Our target is an HMA domain-containing protein from Alicyclobacillaceae.

Here is its sequence: MSIANILIRKAAADEVRSVSTALNALSGVERAVVDLSTNRISVEFEDDVVNLNQLRKTVQAHGIDVLSEWKEPF

And here is the nanobody we start from: QLQLVESGGGLVQAGGSMRLSCAASGFSDIVFMGWHRQAPGKQRELVAKIRSTSTEYDDSVKGRFTISRDNTKNTVYLQMNSLKVEDTAVYYCAALVRSSTRFEIYWGQGTQVTVSS

Structure prediction before any mutation:
Amino acid sequence: MSIANILIRKAAADEVRSVSTALNALSGVERAVVDLSTNRISVEFEDDVVNLNQLRKTVQAHGIDVLSEWKEPF
Amino acid sequence: QLQLVESGGGLVQAGGSMRLSCAASGFSDIVFMGWHRQAPGKQRELVAKIRSTSTEYDDSVKGRFTISRDNTKNTVYLQMNSLKVEDTAVYYCAALVRSSTRFEIYWGQGTQVTVSS
């Protein structure tokens, strides 16, 4: 289990809700949370089921620009 | 008040054993607890982490180190056996904490472990 952080451009609440639903539906994702004050999506995920690239692509598929992504060093 | 308090470090001969402890207080939603280490001139690296009863280890310590948790005291331990000079580092307790909007890592102040040949 790892934590991914995905920094996004400012997005509308309905866009954020849509991408949050999609992320939480992925196999290997335990929890996705969104901090609109910092434009950050954080995802708790199982590394051997889903990877950082798949998380980023899911966000991008909902029309949201990804500025960067990284894993917590845990 | 949020605190991670490490104890148990010191000097030990190669082949010896040492037990580190970390008591967590004030945290409401800890996802992981674990141990990282930083050797001189190197970056801090994960050694072991625990979530409930699930554990994960760096390959360099598998079979020698054991992480465990005391559910009644919110305390984690690192049992270090068959210690090598290469295990010399500052060992940091860490807690990954979840909120409704983000995850955060909290760090202890570190405890020195020195393995002499």

Nothing here is measured: every structure and every effect on binding is a model's prediction.

## Trial 1: positions 54 and 98

Given S54→R and R98→L, the model expects improved binding. In the binder's CDR3, R98 forms a salt bridge with target E44, but it also sits beside another positive charge, target R31. Leucine gives up the bridge, removes that repulsion, and rests against target R31 and V33. Over in CDR2, S54 has no steady partner, whereas arginine pairs with target E46. Either change could explain the gain, and we carry both forward as our baseline.

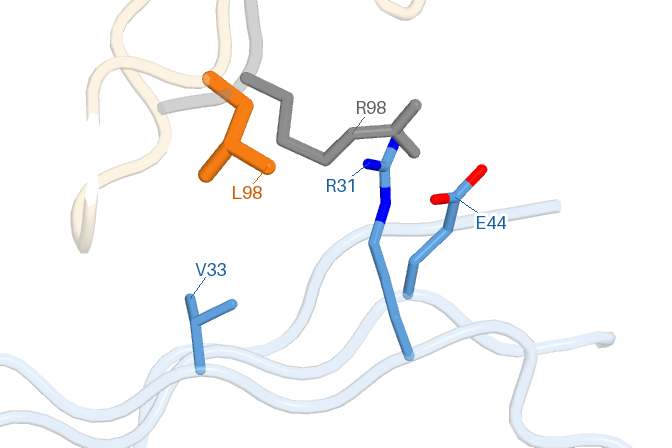
Here is R98→L beside target R31, V33 and E44, with the old side chain gray, the new one orange and the target's residues blue. Dashes in these pictures mark polar contacts in a single prediction; a bond that most other predictions lack is treated as absent in the text.

## Trial 2: position 33

M33→W, in CDR1, is predicted to be unfavorable. Methionine only grazes target F74, and the much larger tryptophan does no more. The contacts don't explain the loss, and we keep methionine.

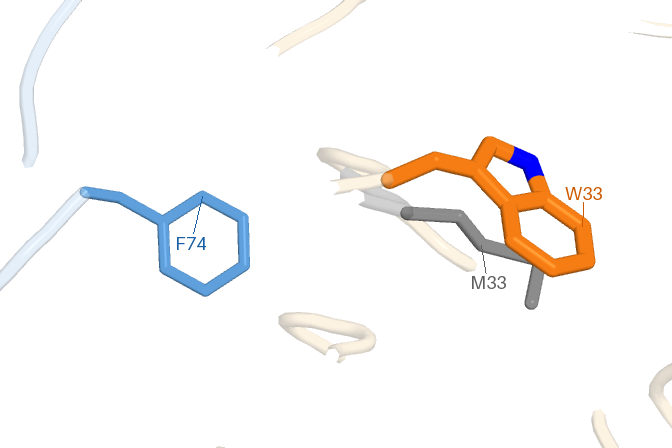
We see M33→W with target F74.

## Trial 3: positions 32, 95 and 101

Relative to the baseline, F32→I, A95→V and T101→E seem, in the model, to disfavor complex formation. In CDR1, F32 touches target M1, I3 and F74, while isoleucine reaches only F74. Binder position 95 stays marginal either way. In CDR3, T101 lies against target V34 and D35, and glutamate trades that packing for a negative charge next to D35. Repulsion plausibly contributes, but we can't separate the replacements, and we keep none.

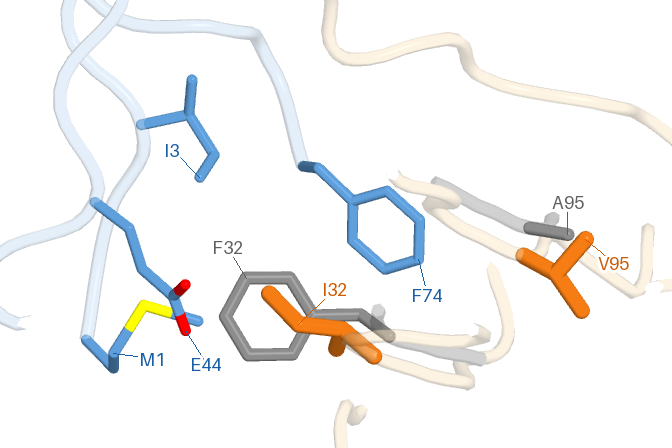
F32→I and A95→V appear with target M1, I3, E44 and F74.

## Trial 4: positions 54 and 96

Compared with the baseline, R54→Y and L96→W make the predicted interaction far weaker. The model can't place this binder reliably, so we have only the old contacts to reason from. Tyrosine lacks the charge that pairs binder R54 with target E46. In CDR3, L96 nestles among target I3, E72 and F74, where tryptophan may be too bulky. The baseline stands.

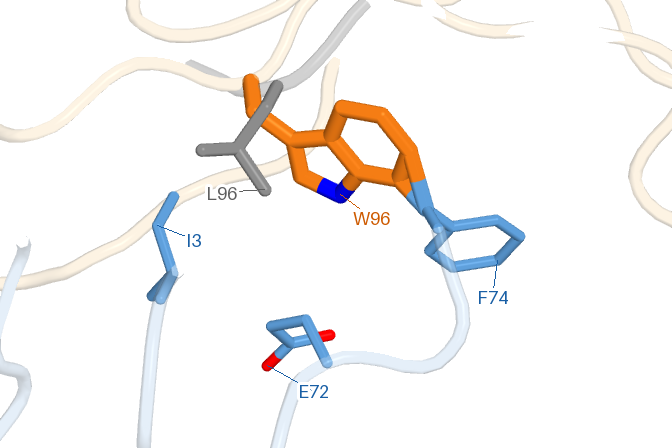
This is L96→W among target I3, E72 and F74.

## Trial 5: position 56

E56→Y leaves us with a weaker predicted binder. This CDR2 glutamate hydrogen-bonds to the backbone of target M1, and tyrosine finds no lasting contact in its place. Binder F32 also loses target I3, and binder L96 loses target E72. In this setting, then, the replacement seems to cost contacts and return nothing, so we leave it behind.

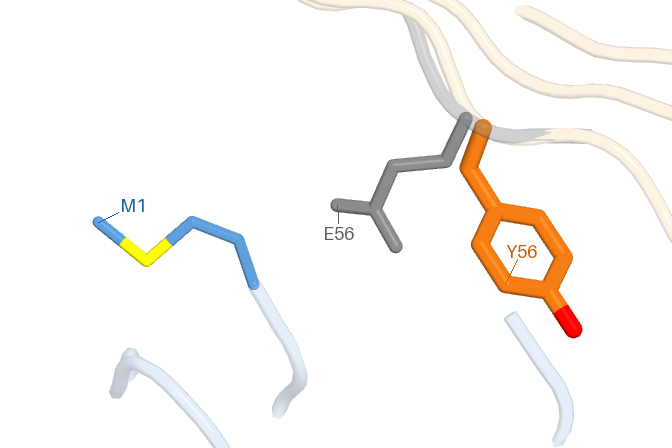
E56→Y is drawn next to target M1.

## Trial 6: positions 31 and 34

For V31→I with G34→E, the model's call is far worse, with no dependable arrangement of the complex. Both original CDR1 residues merely brush the target: the valine near target R31 and E44, the glycine near target F74. Glycine has no side chain, so my inference is that glutamate brings unwelcome bulk and charge close to that aromatic ring. We discard the pair.

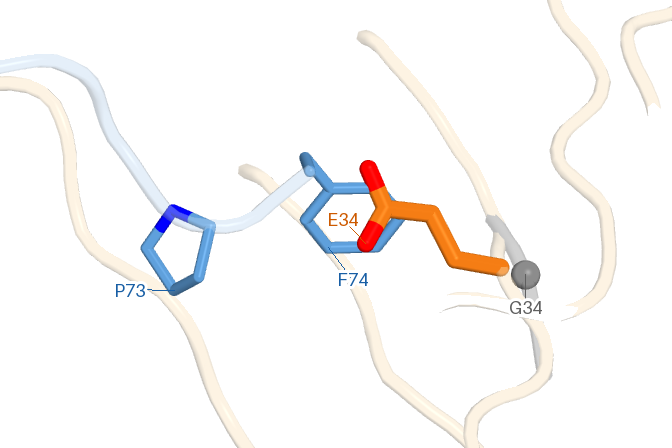
G34→E is laid onto the earlier design's pose, with target P73 and F74.

## Trial 7: positions 32, 96 and 102

Given F32→W, L96→T and R102→Q, the model expects greatly diminished binding and cannot settle on a complex. Binder F32 and L96 both touch target I3 and F74, so we are enlarging one neighbor of that hydrophobic patch while making the other smaller and more polar. Glutamine also removes the charge that binder R102 uses to pair with target D35, though that charge sits near target R40 too. Any of these could matter, and the baseline stays.

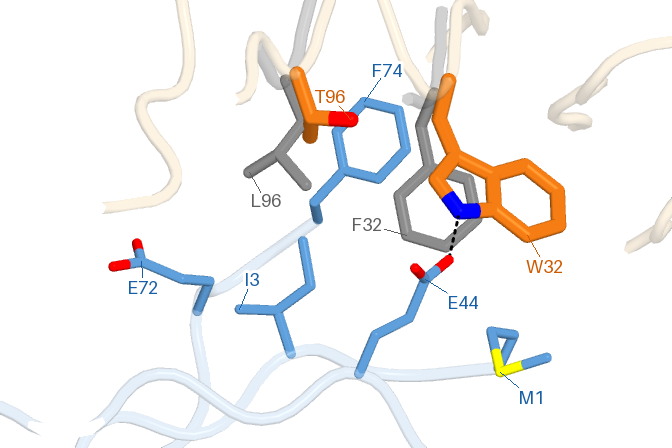
Here are F32→W and L96→T with target M1, I3, E44, E72 and F74.

## Trial 8: position 100

S100→A has essentially no predicted effect on binding. Neither serine nor alanine holds on to the target from this spot in CDR3. Elsewhere, binder R102 escapes the like charge of target R40, while binder I105 loses touch with target E72, and perhaps those shifts cancel. We stay with serine.

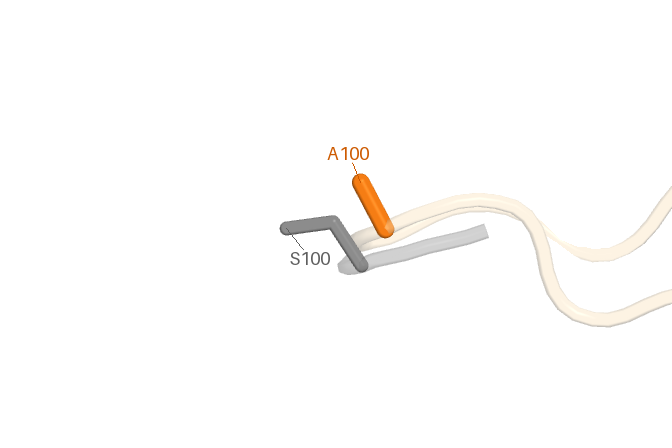
This view shows S100→A, with no target residue near enough to draw.

## Trial 9: position 32

Relative to the baseline, F32→L is predicted to disfavor complex formation. Leucine keeps target F74 but gives up the ring's contacts with target M1 and I3, and binder L96 slips away from target E72. Isoleucine showed the same narrowing in trial 3, although that doesn't establish lost packing as the cause. We don't adopt the leucine.

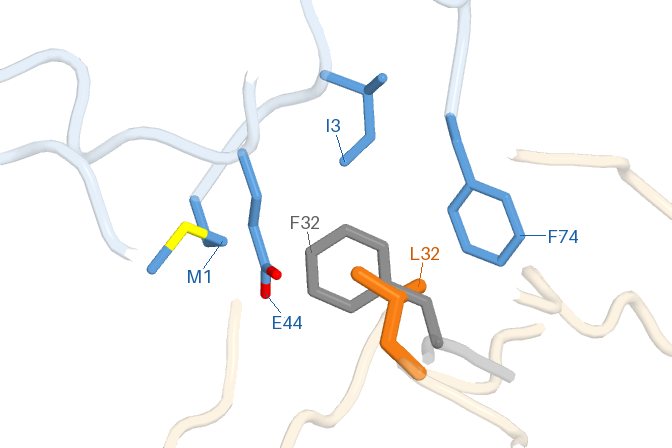
We see F32→L with target M1, I3, E44 and F74.

## Trial 10: position 96

L96→W on its own makes the modelled interaction far weaker than the baseline's. Again we get no trustworthy placement, and this time binder R54 is intact, so tryptophan alone is enough for a loss like that in trial 4. The space between target I3, E72 and F74 probably accommodates a leucine but not a rigid double ring. Leucine stays.

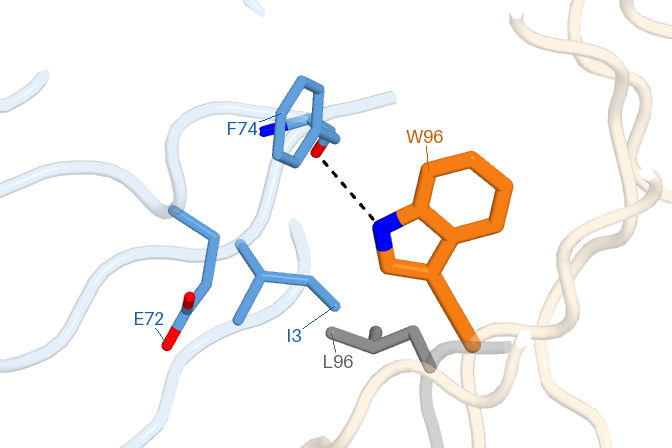
L96→W appears alongside target I3, E72 and F74.

## Trial 11: position 32

F32→A leaves us with a stronger predicted binder. Like leucine and isoleucine, alanine touches only target F74, so its own contacts don't explain the gain. But look at binder R51 in CDR2. It now leans on target M1, forms a salt bridge with target E46, and leaves the positive charge of target R31. A very small side chain may give it room to rearrange.

There are apparent costs: binder L46 loses target F74, binder L96 loses target E72, and binder E56 ends up near the like charge of target E46. Even so, alanine joins the baseline.

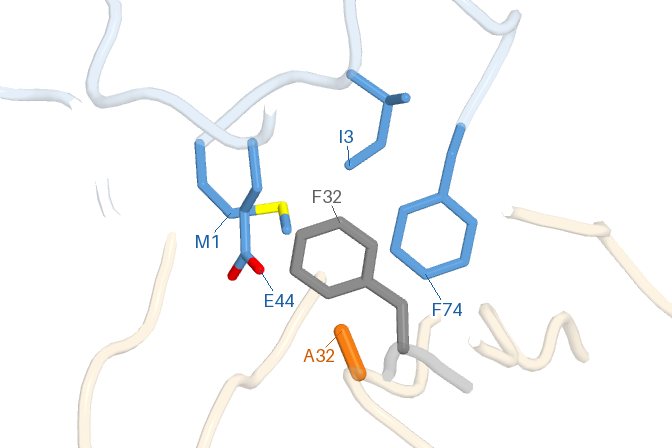
This is F32→A with target M1, I3, E44 and F74.

## Trial 12: positions 52 and 53

For S52→D with T53→G, the computed verdict is far worse. Neither CDR2 position steadily touches the target before or after, but their neighbors shift. Binder K49 loses its hydrogen bond to the backbone of target M1, and binder R51 leaves target M1 and E46 for target E30. New links from binder R54 to target E30 and from binder T101 to target D35 evidently don't compensate. The added charge or glycine's flexibility may reshape the loop. We keep neither.

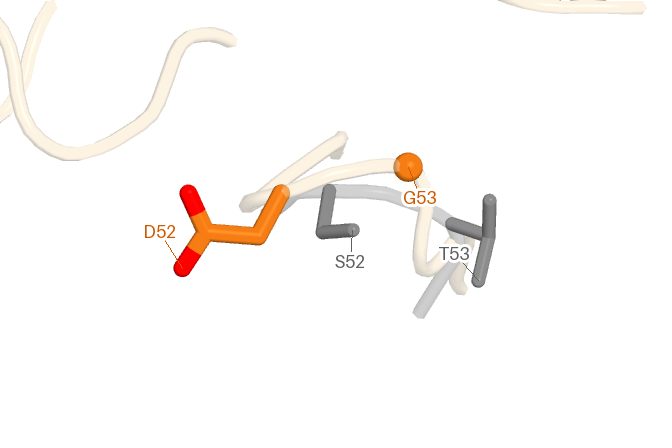
Here are S52→D and T53→G, with no target residue within drawing range.

## Trial 13: positions 34, 49 and 105

Given G34→L, K49→W and I105→L, the model expects much poorer binding and offers no reliable complex. All three sites border target F74. Binder K49 hydrogen-bonds to the backbones of target M1 and F74, a job tryptophan is poorly built for. Binder I105 lies along target E72, P73 and F74, and leucine branches differently, while at position 34 it adds bulk. We can't apportion the blame, and the baseline holds.

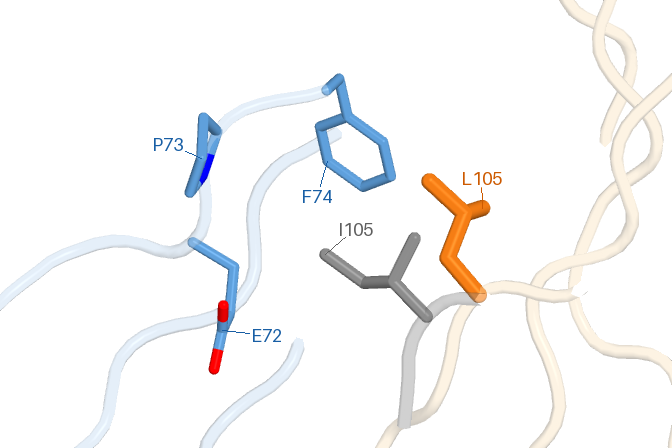
I105→L is drawn with target E72, P73 and F74.

## Trial 14: positions 52, 56 and 104

S52→G, E56→Y and E104→D are together predicted to be favorable. Binder positions 52 and 104 have no stable partner in either form. Binder E56 bonds to the backbone of target M1, but in this baseline it also sits near the acidic target residues E46 and D47. Tyrosine removes that repulsion, rests against target M1 and E46, and hydrogen-bonds to E46. Meanwhile, binder R51 leaves target E46 for the neighborhood of target E30 and R31.

Remember that this tyrosine lost in trial 5. The difference may come from binder A32 or from the accompanying replacements. All three enter the baseline.

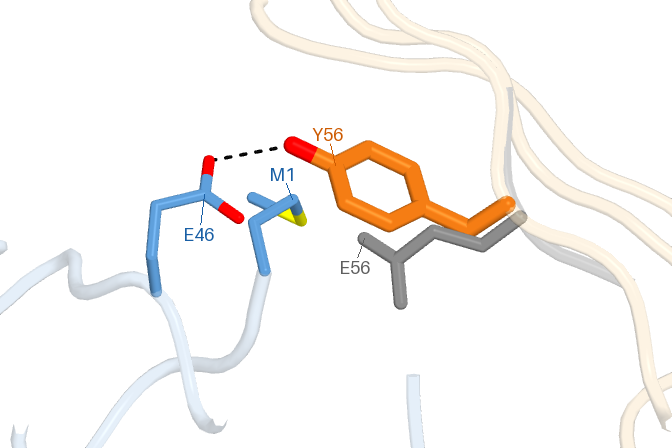
We see E56→Y beside target M1 and E46.

## Trial 15: position 105

Against the baseline, I105→W seems to strongly disfavor the modelled complex, whose geometry becomes uncertain. This CDR3 isoleucine fits along the target's tail, E72, P73 and F74. Tryptophan is hydrophobic too, so size or shape is the likely problem, much as at binder position 96. We retain isoleucine.

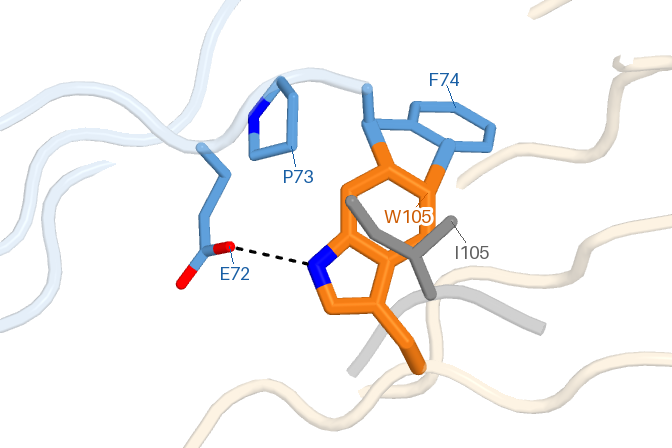
I105→W appears with target E72, P73 and F74.

## Trial 16: positions 31, 97 and 100

Relative to the baseline, V31→I, V97→T and S100→P make the predicted interaction stronger. Direct contacts tell us little. Before and after, binder position 31 skims target E44, position 100 skims target V33, and position 97 has no steady partner. Binder R51 does withdraw from target R31, at the price of its salt bridge with target E30. Proline might also stiffen CDR3, but that is conjecture. We carry all three forward.

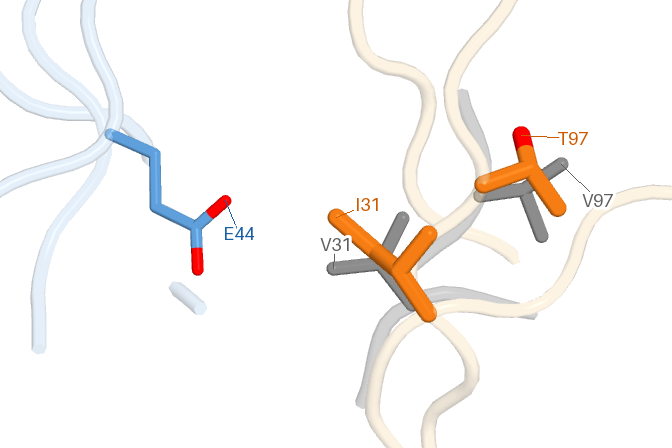
Here are V31→I and V97→T with target E44.

## Trial 17: positions 54, 102 and 103

R54→P, R102→W and F103→N leave a far weaker predicted binder, one the model can't position with confidence. Proline cannot make the salt bridges that binder R54 forms with target E30 and E46. Binder F103 spreads over target I3, V33, S42 and E44, a strand surface that a small, polar asparagine would probably cover poorly. Any relief from removing binder R102's charge near target R40 is not enough, and we keep the baseline.

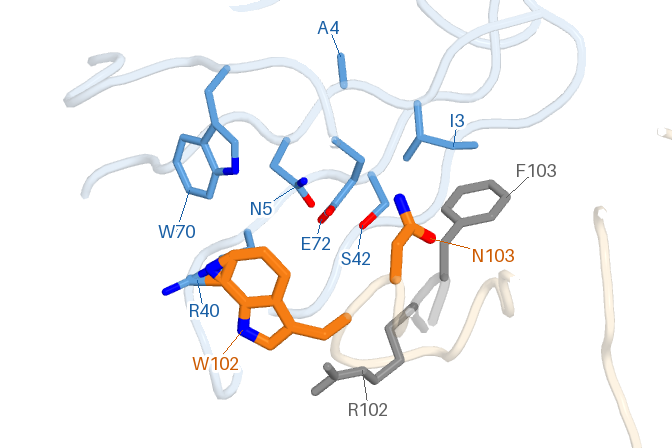
F103→N and R102→W are drawn with target I3, A4, N5, R40, S42, W70 and E72.

## Trial 18: positions 49, 96 and 101

For K49→R, L96→I and T101→F, the model's call is far worse, and no convincing complex emerges. Arginine keeps the charge, but its broad tip may not fit between target M1 and F74 as lysine does. Isoleucine moves a branch beside target I3 and F74, and phenylalanine adds bulk where threonine meets target V34 and D35. None is tested alone, and none is kept.

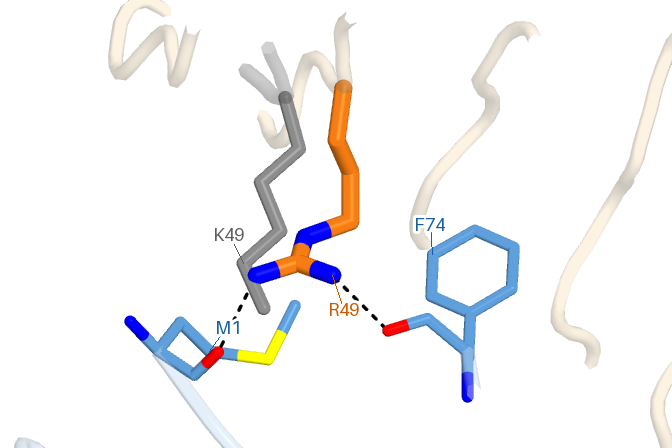
This is K49→R with target M1 and F74.

## Trial 19: positions 102 and 103

Given R102→P and F103→Y, the model expects sharply diminished binding. Locally, the contacts look attractive: proline removes the charge near target R40 and touches target V33, while tyrosine hydrogen-bonds to target E44. But the ring trades target V33 for R31, binder L98 also loses V33, and binder T101 lets go of target V34 and D35. I read that as CDR3 losing its seat on the strand, so we decline both replacements.

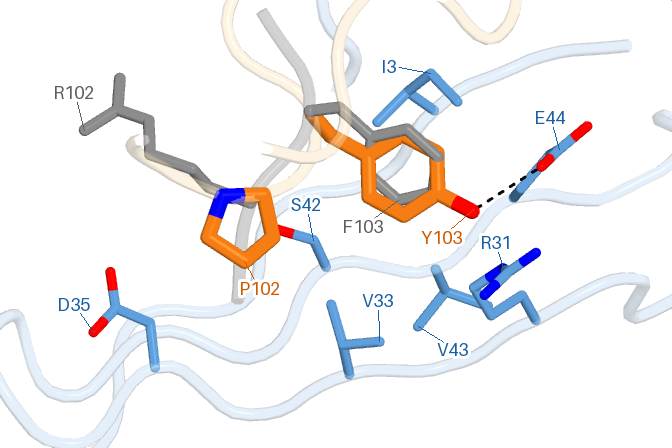
We see F103→Y and R102→P with target I3, R31, V33, D35, S42, V43 and E44.

## What this target wants

The best design overall comes from trial 16, and it is predicted to bind far better than our starting nanobody. It carries V31→I, F32→A, S52→G, S54→R, E56→Y, V97→T, R98→L, S100→P and E104→D.

Here is its sequence: QLQLVESGGGLVQAGGSMRLSCAASGFSDIIAMGWHRQAPGKQRELVAKIRGTRTYYDDSVKGRFTISRDNTKNTVYLQMNSLKVEDTAVYYCAALTLSPTRFDIYWGQGTQVTVSS

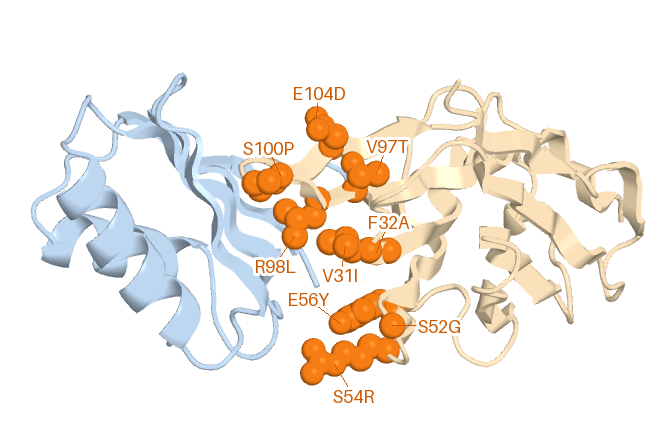
The whole final complex shows the target in pale blue, the binder in pale orange, and the side chains that differ from the start as orange spheres.

So what do the predictions favor? First, they favor a snug socket for the target's terminal F74, built from binder A32, H36, K49, A94, L96 and I105. Lysine at 49 ties the backbones of target M1 and F74 together, while positions 96 and 105 suit medium-sized aliphatic side chains. At 32, alanine beats phenylalanine, which beats leucine, so size alone is no guide.

Second, they favor uncharged CDR3 side chains across the target's strands: binder L98 on target R31 and V33, binder T101 on target V34 and D35, and binder F103 over target I3, V33, S42 and E44.

Third, they favor positive CDR2 residues facing the target's acids, with binder R51 pairing with target E44 and binder R54 with target E30 and E46. A neutral tyrosine at binder position 56 fits too, though only in the later setting. Several of these preferences come from grouped replacements, so hold them more loosely.

Finally, the predictions argue against tryptophan at binder positions 33, 96 and 105. More tentatively, they discourage bulk at 34, an acid at 101, and changes that disturb K49 or pull CDR3 off the target's strands.